This site poses a problem of mixed chemistry. One part of the target surface is strongly basic, with R22 and K26 on a helix and K35 and R41 on nearby strands. Beside it lies a less polar patch formed by I7, I18, P19, T20 and Y23. A binder has to answer the positive charges and cover the greasy patch at the same time.

The target is the HTH-type transcriptional regulator AdhR, a bacterial protein, and the sequence shown may be one domain of it. The binder is a nanobody. Every structure and every binding outcome here is computed; nothing has been measured.

Target sequence: MSKSYSIGEVATMTKLSIPTIRYYDKEGLIPELKKDASGARCFDDQNLGALEMIECLKTAGMSIKDIKTFMQWNLEGDTTLKKRRDFFDQLHVTVLAQMAAYNEPR
Starting nanobody: EVQLVESGGGLVQPGGSLRLSCAASGRTSSIVDMGWFRQAPGQEREFVALIDWDDDDTDYSDSAKGRFTISRDNAKNTVYLQMNSLKPEDTGVYFCAAFMPDDGDYYYWGQGTQVTVSS

Modelled complex:
């Protein structure tokens, strides 16, 4: 049985603000997030893993739209492995291009 | 920009009730969440309650659940916090907050309204 965490506990554990966690959920980035009878969000360990993944991808420069696509592919398992690999290769090229632009002499 | 003006604070006895109001003005169309945080002297500001600007999607802190109810009136650009069964540990300055993620996770804060629960 996985443990259930409140949004306040999750915010403390992840160092994310509560509105940011709510925003990620509203954008559909946290699969299978449940609410209790009072309407409060109840997070399990899988949801915490999703939040960590979202933050990693956002830090790597992905848009919310692209993160949503990747999270969907990740749920589909091995059938999307090549798509996910190709996506990361393109993202890496984009990041290197942005860094080169910042470092160019004027 | 967004301005937030709180009202409804005051002195109340333990077990009593207060209703806080927060009126938003300015560029309110980008607000996603509004709600309340509080700060006791010598403590960090802590989450109390949030409500989605467009629906009734709410979250509460563990200490607020069952005692406090957040609601909104979008015609008045106003969010309310009904506080019942107040305890001395609820004492502090209550700040209204608005969250606008399109501006890089910006929070807009009100000036705060004092709530004191004391006999």
């Amino acid at each position: 049985m996985s443990k259930s965490y409140s949004i306040g506990e999750v915010a403390t554990m992840t160092k994310l603000s509560i509105p940011t966690i709510r925003y990620y959920d509203k954008e559909g980035l946290i699969p299978e997030l449940k609410k209790d009878a009072s309407g409060a969000r109840c997070f399990d360990d899988q949801n915490l893993g999703a939040l960590e993944m979202i933050e990693c991808l956002k830090t790597a420069g992905m848009s919310i739209k692209d993160i949503k696509t990747f999270m969907q592919w990740n749920l589909e398992g091995d059938t999307t492995l090549k798509k996910r690999r190709d996506f990361f290769d393109q993202l890496h090229v984009t990041v290197l291009a942005q860094m080169a632009a910042y470092n160019e002499p004027r | 920009e967004v301005q937030l003006v709180e009202s409804g604070g005051g002195l109340v006895q333990p077990g009593g009730s207060l209703r806080l109001s927060c009126a938003a003005s300015g560029r309110t169309s980008s607000i996603v969440d509004m709600g309340w945080f509080r700060q006791a002297p010598g403590q960090e500001r802590e989450f109390v309650a949030l409500i989605d600007w467009d629906d009734d999607d709410t979250d509460y802190s563990d200490s607020a659940k069952g005692r406090f109810t957040i609601s909104r009136d979008n015609a008045k650009n106003t969010v309310y916090l009904q506080m019942n069964s107040l305890k001395p540990e609820d004492t502090g300055v209550y700040f209204c907050a608005a969250f606008m993620p399109d501006d890089g996770d910006y929070y807009y804060w009100g000036q705060g309204t004092q709530v004191t629960v004391s006999s």

Numbering is sequential along each chain, not an antibody scheme. In the starting model, the binder's D33, D52, D57 and D59 face the basic residues, while its F47, L50, F99, P101 and Y107 lie against the less polar ones. Each candidate below carries two mutations and is compared with the template, the best design up to that point.

## Trial 1: positions 57 and 101

The mutations are D to A at position 57, in CDR2, and P to Q at position 101, in CDR3. In the template, D57 forms salt bridges with the target's R22, K35 and R41, and its backbone hydrogen-bonds to R22. P101 rests against the target's Y23.

Under D57A and P101Q, predicted affinity for the target goes down by a large margin, and the template stays as it was. The model does not place this candidate reliably, so its new contacts cannot be read. A likely factor is that alanine has no charge to offer the basic residues.

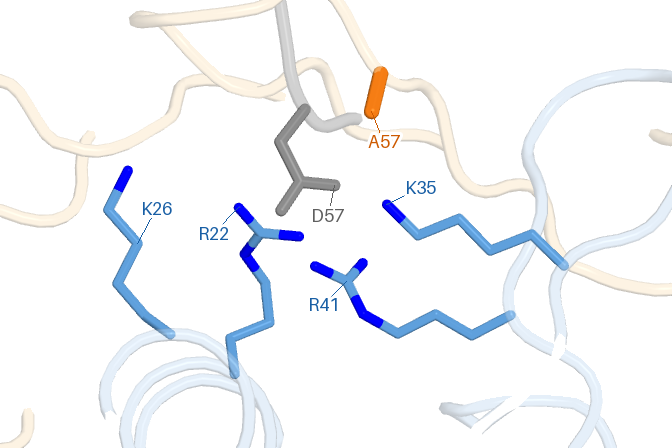
D57A in the binder, with the old side chain in gray, the new one in orange and the target's R22, K26, K35 and R41 in blue. Only one of the repeated predictions is pictured each time, with dashes for its possible hydrogen bonds; the discussion ignores those that don't recur across predictions.

## Trial 2: positions 58 and 104

The mutations are T to A at position 58, in CDR2, and G to L at position 104, in CDR3. T58 only grazes the target's R22, and G104 has no lasting contact.

The effect of T58A and G104L on binding, judged against the template, is a predicted improvement. This candidate becomes the new template. L104 now covers the target's P19, T20 and Y23, and its backbone hydrogen-bonds to S17. A58 makes only slight contact with R22, G39 and A40, and the binder's Y107 lets go of P19. The gain probably owes something to the greasy leucine side chain on the less polar patch, though the two mutations are not separated.

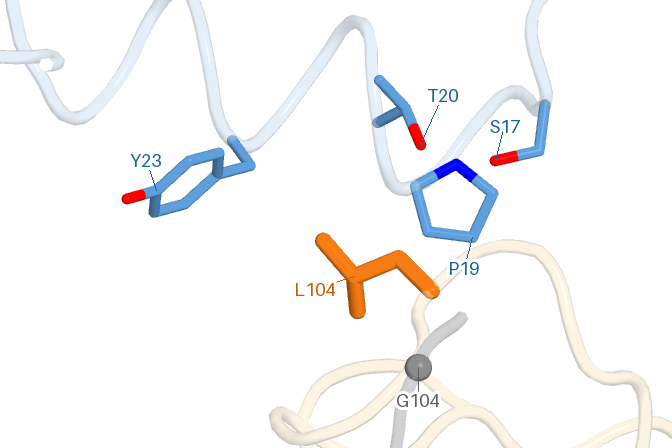
G104L in the binder, with the old design laid onto the new pose, near the target's S17, P19, T20 and Y23.

## Trial 3: positions 33 and 57

The mutations are D to K at position 33, in CDR1, and D to W at position 57. D33 packs against the target's R22 and forms a salt bridge with it. D57 now has salt bridges with R22, K26, K35 and R41, besides its backbone hydrogen bond to R22.

Next to the template, the D33K and D57W variant is predicted to bind the target far worse, and it is dropped. No dependable pose emerges. Both mutations remove a negative charge from a basic surface, and the lysine adds a positive one, which probably hurts.

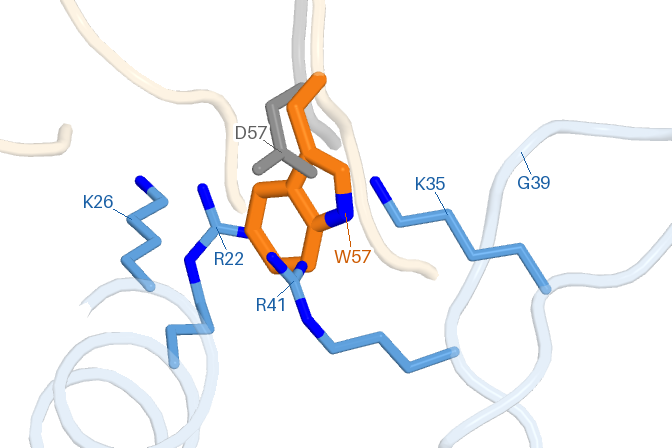
D57W in the binder, laid onto the earlier design's pose, near the target's R22, K26, K35, G39 and R41.

## Trial 4: positions 57 and 58

The mutations are D to W at position 57 and A to Q at position 58, neighbors in CDR2. D57 holds the same four salt bridges, and A58 lightly touches the target's R22, G39 and A40.

Under D57W and A58Q, affinity for the target is expected to go down sharply, so the template is kept. The complex is again too uncertain to give new contacts. Tryptophan is large but uncharged, so it probably cannot replace the aspartate's charge pairing.

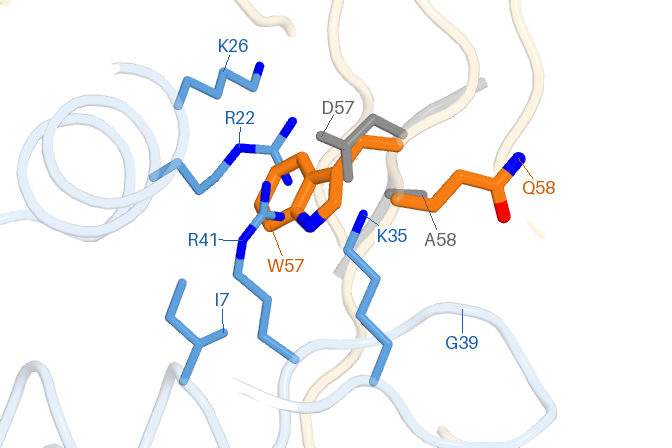
D57W and A58Q in the binder, laid onto the earlier design's pose, near the target's I7, R22, K26, K35, G39 and R41.

## Trial 5: positions 59 and 104

The mutations are D to L at position 59, in CDR2, and L to V at position 104. D59 packs on the target's I7 and R41, forms salt bridges with R22 and R41, and hydrogen-bonds through its side chain to the backbone of R41. L104 covers P19, T20 and Y23.

The effect of D59L and L104V on binding, judged against the template, is a large predicted reduction, and neither mutation is kept. The new contacts cannot be resolved. Leucine cannot form salt bridges with the two arginines, which may be part of the cause; the share due to the smaller valine is unknown.

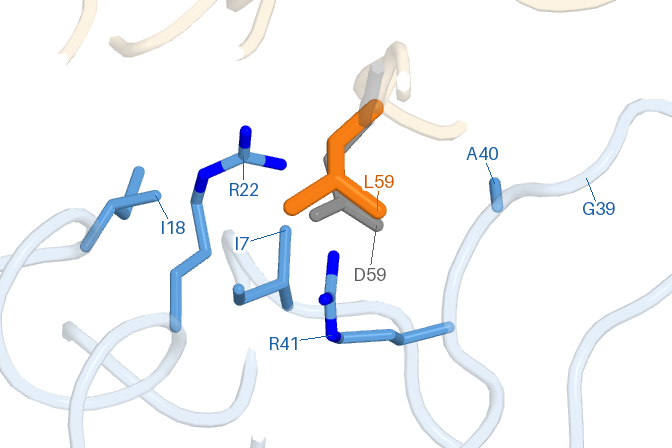
D59L in the binder, laid onto the earlier design's pose, near the target's I7, I18, R22, G39, A40 and R41.

## Trial 6: positions 33 and 57

The mutations are D to Q at position 33 and D to E at position 57. D33 pairs with the target's R22, and D57 pairs with R22, K26, K35 and R41.

Next to the template, the D33Q and D57E variant is predicted to bind the target much worse, and the template stands. Q33 packs on P19 and hydrogen-bonds to its backbone and to R22. E57 keeps its backbone hydrogen bond to R22 and its salt bridges with K26, K35 and R41, but loses the one with R22. The binder's D52 and D55 gain salt bridges with R22 and K26 respectively, while D59 no longer packs on I7. The loss of two direct charge pairs with R22 is a plausible reason, even with D52 stepping in.

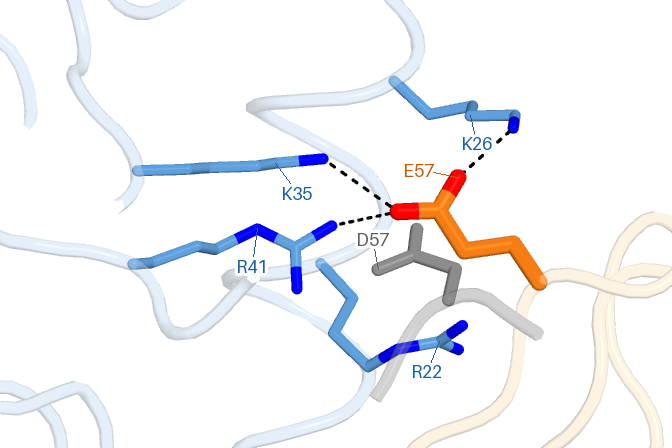
D57E in the binder, near the target's R22, K26, K35 and R41.

## Trial 7: positions 33 and 104

The mutations are D to E at position 33 and L to G at position 104. D33 pairs with the target's R22, while L104 covers P19, T20 and Y23 and hydrogen-bonds through its backbone to S17.

Under D33E and L104G, modelled affinity for the target goes down greatly, and the mutations are not carried forward. E33 keeps the salt bridge with R22 and packs on P19, but G104 has no steady contact. Elsewhere in the binder, D52 gains a salt bridge with R22, D57 loses its own, and Y107 packs on P19. Glycine has no side chain to cover the less polar patch, a likely contributor.

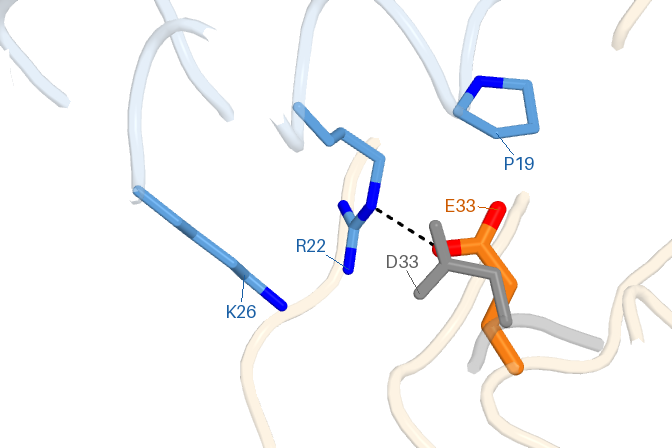
D33E in the binder, near the target's P19, R22 and K26.

## Trial 8: positions 51 and 58

The mutations are I to W at position 51 and A to Y at position 58, both in CDR2. I51 just brushes the target's R22, and A58 makes light contact with R22, G39 and A40.

The effect of I51W and A58Y on binding, judged against the template, is a large reduction by prediction, and the template is unchanged. No pose is reliable enough to show what the new residues touch. Two bulky aromatic rings may simply be too large here.

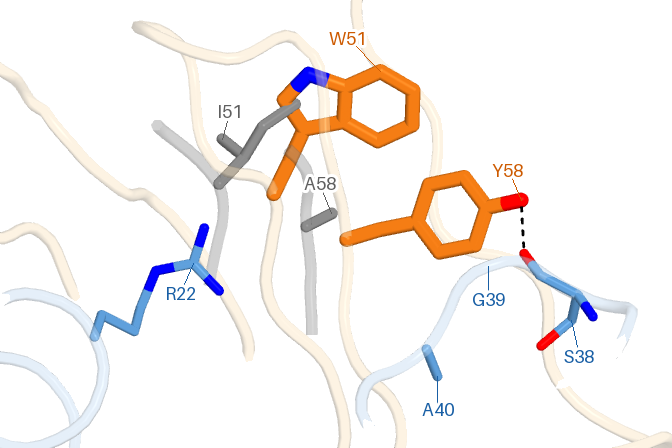
I51W and A58Y in the binder, near the target's R22, S38, G39 and A40.

## Trial 9: positions 57 and 59

The mutations are D to Y at position 57 and D to L at position 59. Between them, these aspartates form salt bridges with the target's R22, K26, K35 and R41.

Next to the template, the D57Y and D59L variant is computed to bind the target far worse, and it goes no further. Its binding pose is unresolved. The likely cause is the removal of two negative charges from the most basic part of the site.

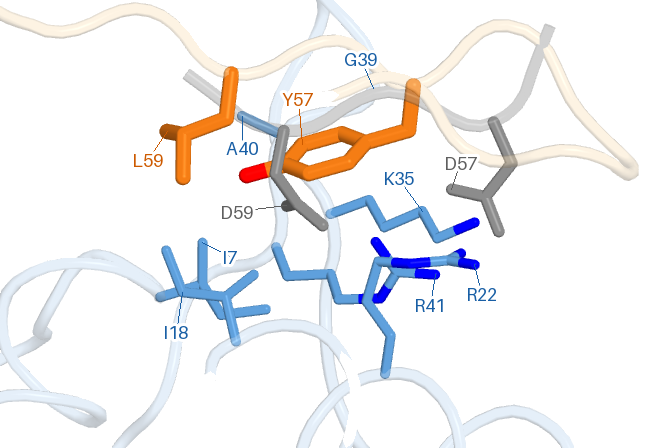
D57Y and D59L in the binder, near the target's I7, I18, R22, K35, G39, A40 and R41.

## Trial 10: positions 52 and 106

The mutations are D to S at position 52, in CDR2, and Y to L at position 106, in CDR3. D52 forms a salt bridge with the target's K26, and Y106 has no steady contact.

Under D52S and Y106L, affinity for the target is predicted to go down, and the template remains. S52 hydrogen-bonds to R22 and K26, while L106 still touches nothing steadily. These contacts do not explain the loss.

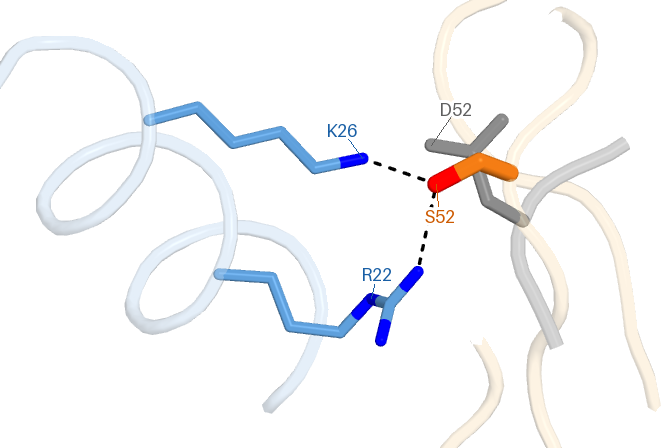
D52S in the binder, near the target's R22 and K26.

## Trial 11: positions 52 and 107

The mutations are D to A at position 52 and Y to P at position 107, in CDR3. D52 has its salt bridge with the target's K26, and Y107 packs on S17.

The effect of D52A and Y107P on binding, judged against the template, is an expected improvement, and both mutations enter the new template. A52 only skims R22 and K26, and P107 has no steady contact. The candidate gains despite losing visible contacts, and the model does not show why.

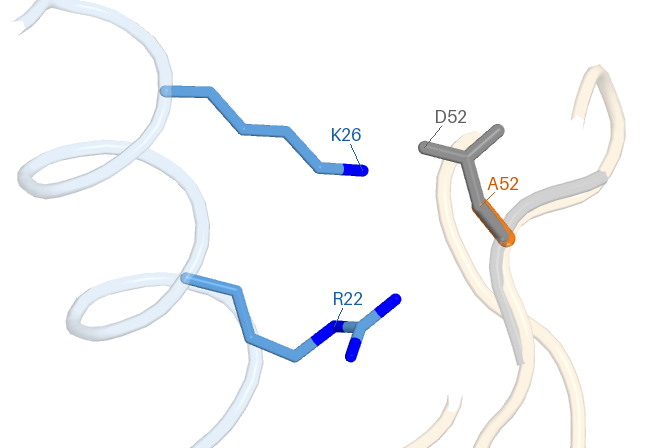
D52A in the binder, near the target's R22 and K26.

## Trial 12: positions 50 and 57

The mutations are L to F at position 50, in CDR2, and D to R at position 57. L50 packs on the target's I18 and P19. D57 keeps its four salt bridges and also packs on K26.

Next to the template, the L50F and D57R variant is predicted to bind the target far worse, so the template holds. F50 still covers I18 and P19 and reaches R22. R57 pairs with D25 but sits near the like charges of K35 and R41, and repulsion there is the likely problem. D54 of the binder gains a salt bridge with K26, while F47 loses I7 and D59 loses its packing and hydrogen bond at R41.

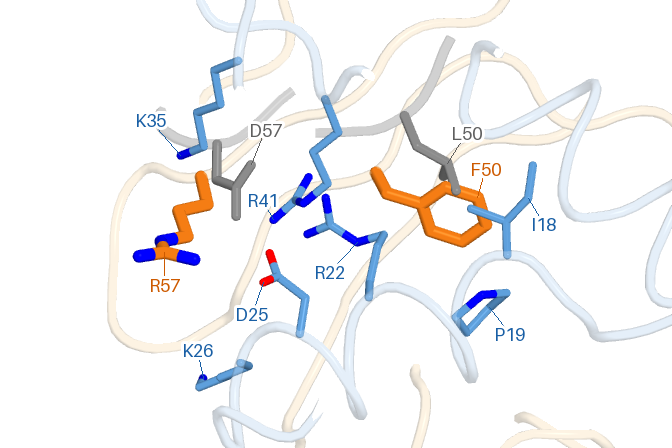
L50F and D57R in the binder, near the target's I18, P19, R22, D25, K26, K35 and R41.

## Trial 13: positions 52 and 99

The mutations are A to M at position 52 and F to L at position 99, in CDR3. A52 barely meets the target's R22 and K26, and F99 packs on P19.

Under A52M and F99L, predicted affinity for the target goes down by a wide margin, and the template is retained. M52 packs on R22 and K26, L99 on P19 and Y23, and L50 gains R22. In exchange, D57 loses its salt bridge and packing with K26, and L104 loses P19. The lost charge pair may matter, but the cause is not clear.

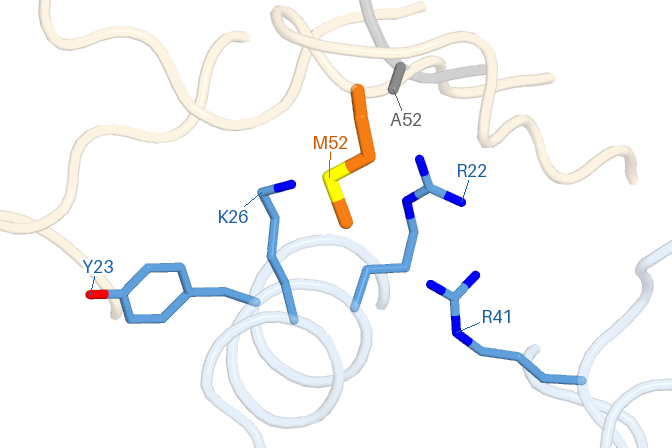
A52M in the binder, near the target's R22, Y23, K26 and R41.

## Trial 14: positions 57 and 99

The mutations are D to A at position 57 and F to Y at position 99. D57 forms its four salt bridges with the target, and F99 packs on P19.

The effect of D57A and F99Y on binding, judged against the template, is a large modelled reduction, and the template does not change. A57 keeps the backbone hydrogen bond to R22 but loses every salt bridge, the probable weakness. Y99 still packs on P19. The binder's D33 gains P19 and D54 pairs with K26, while F47 loses I7 and D59 loses its packing on R41.

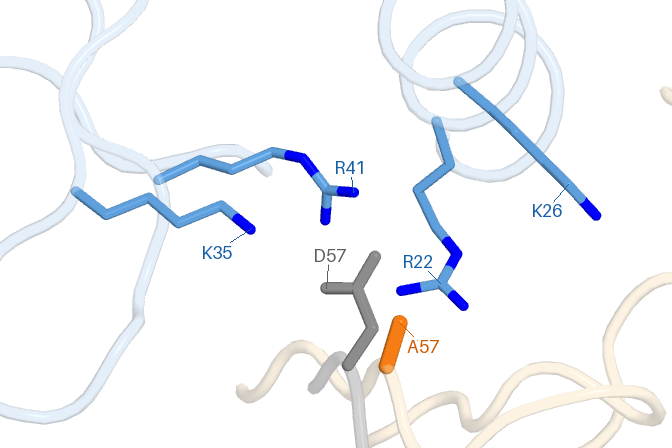
D57A in the binder, near the target's R22, K26, K35 and R41.

## Trial 15: positions 32 and 106

The mutations are V to Y at position 32, in CDR1, and Y to T at position 106. Neither old residue has a steady contact with the target.

Next to the template, the V32Y and Y106T variant is predicted to bind the target better, and it becomes the new template. Y32 packs on the target's Y23, while T106 still makes no steady contact. The added aromatic contact is a reasonable explanation, though T106 could also contribute.

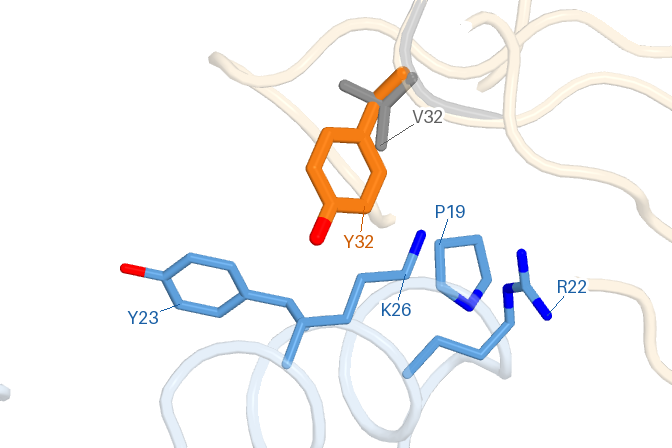
V32Y in the binder, near the target's P19, R22, Y23 and K26.

## Trial 16: positions 28 and 100

The mutations are T to I at position 28, in CDR1, and M to L at position 100, in CDR3. Neither residue has a steady contact with the target.

Under T28I and M100L, affinity for the target is predicted to hold steady, and the template is kept. The new residues make no steady contact either, which fits the flat result.

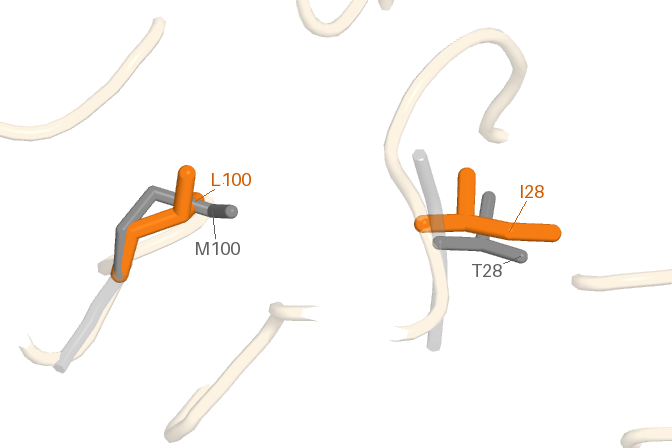
T28I and M100L in the binder, with no target residue close enough to be drawn.

## Trial 17: positions 102 and 103

The mutations are D to E at position 102 and D to N at position 103, both in CDR3. Neither aspartate has a steady contact with the target.

The effect of D102E and D103N on binding, judged against the template, is neutral by prediction, and the template stays. E102 and N103 also stay clear of the target, consistent with little change.

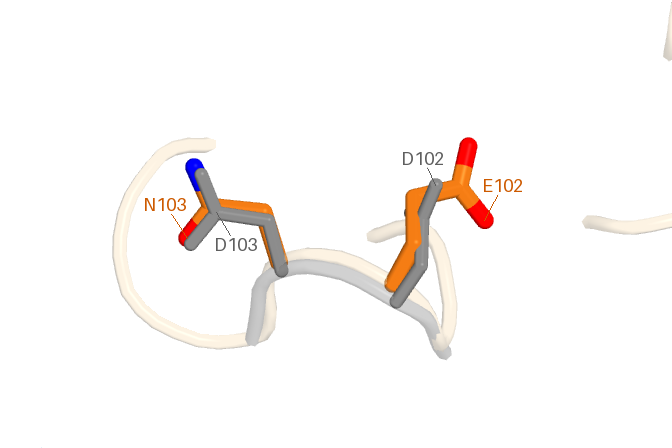
D102E and D103N in the binder, with no target residue close enough to be drawn.

## The final design

The overall best is the template set in trial 15. It carries V32Y, D52A, T58A, G104L, Y106T and Y107P, and is predicted to bind far better than the start. Confidence in its modelled interface is moderate.

Final nanobody: EVQLVESGGGLVQPGGSLRLSCAASGRTSSIYDMGWFRQAPGQEREFVALIAWDDDDADYSDSAKGRFTISRDNAKNTVYLQMNSLKPEDTGVYFCAAFMPDDLDTPYWGQGTQVTVSS

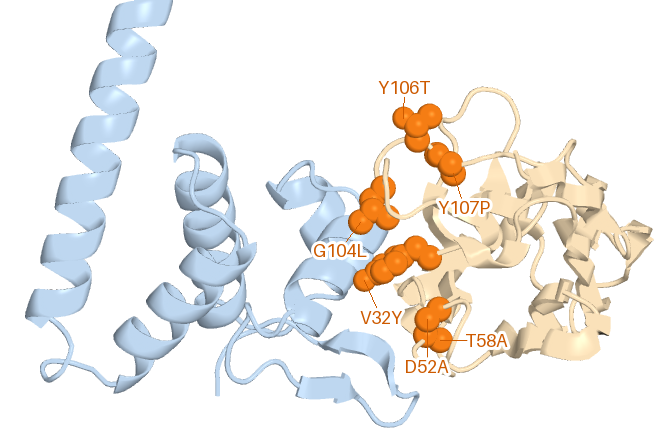
The whole final complex, with the target in pale blue, the binder in pale orange and the side chains that differ from the start as orange spheres.

## What this site wants

The predictions favor negative charge opposite the target's R22, K26, K35 and R41. Aspartate at binder position 57 is the clearest case: alanine, tryptophan, tyrosine, arginine and even glutamate all come with large predicted losses. Each was tested alongside another mutation, but alanine and tryptophan each fail with two different partners. The backbone hydrogen bond to R22 does not seem to be enough by itself.

Aspartate is also favored at 33 and 59, with less certainty, because every replacement there was paired with another change. Not every acidic residue is needed: D52A is part of an improvement. Serine and methionine at 52 appear only in losing pairs, so a small, nonpolar residue is the better-supported choice.

Against the less polar patch, leucine at 104 is favored over glycine and valine, and phenylalanine at 99 over leucine and tyrosine, again from paired tests. Tyrosine at 32 looks useful beside the target's Y23. L50 and F47 also cover this patch; L50 was tested only alongside a damaging change at 57, and F47 not at all.

Position 58 seems to suit a small residue, since glutamine and tyrosine there appear only in losing pairs. Above all, avoid placing positive charge near K35 and R41, or trading the key aspartates for neutral bulk. Positions 28, 100, 102 and 103 look tolerant of the changes tried, and offer little to gain from them.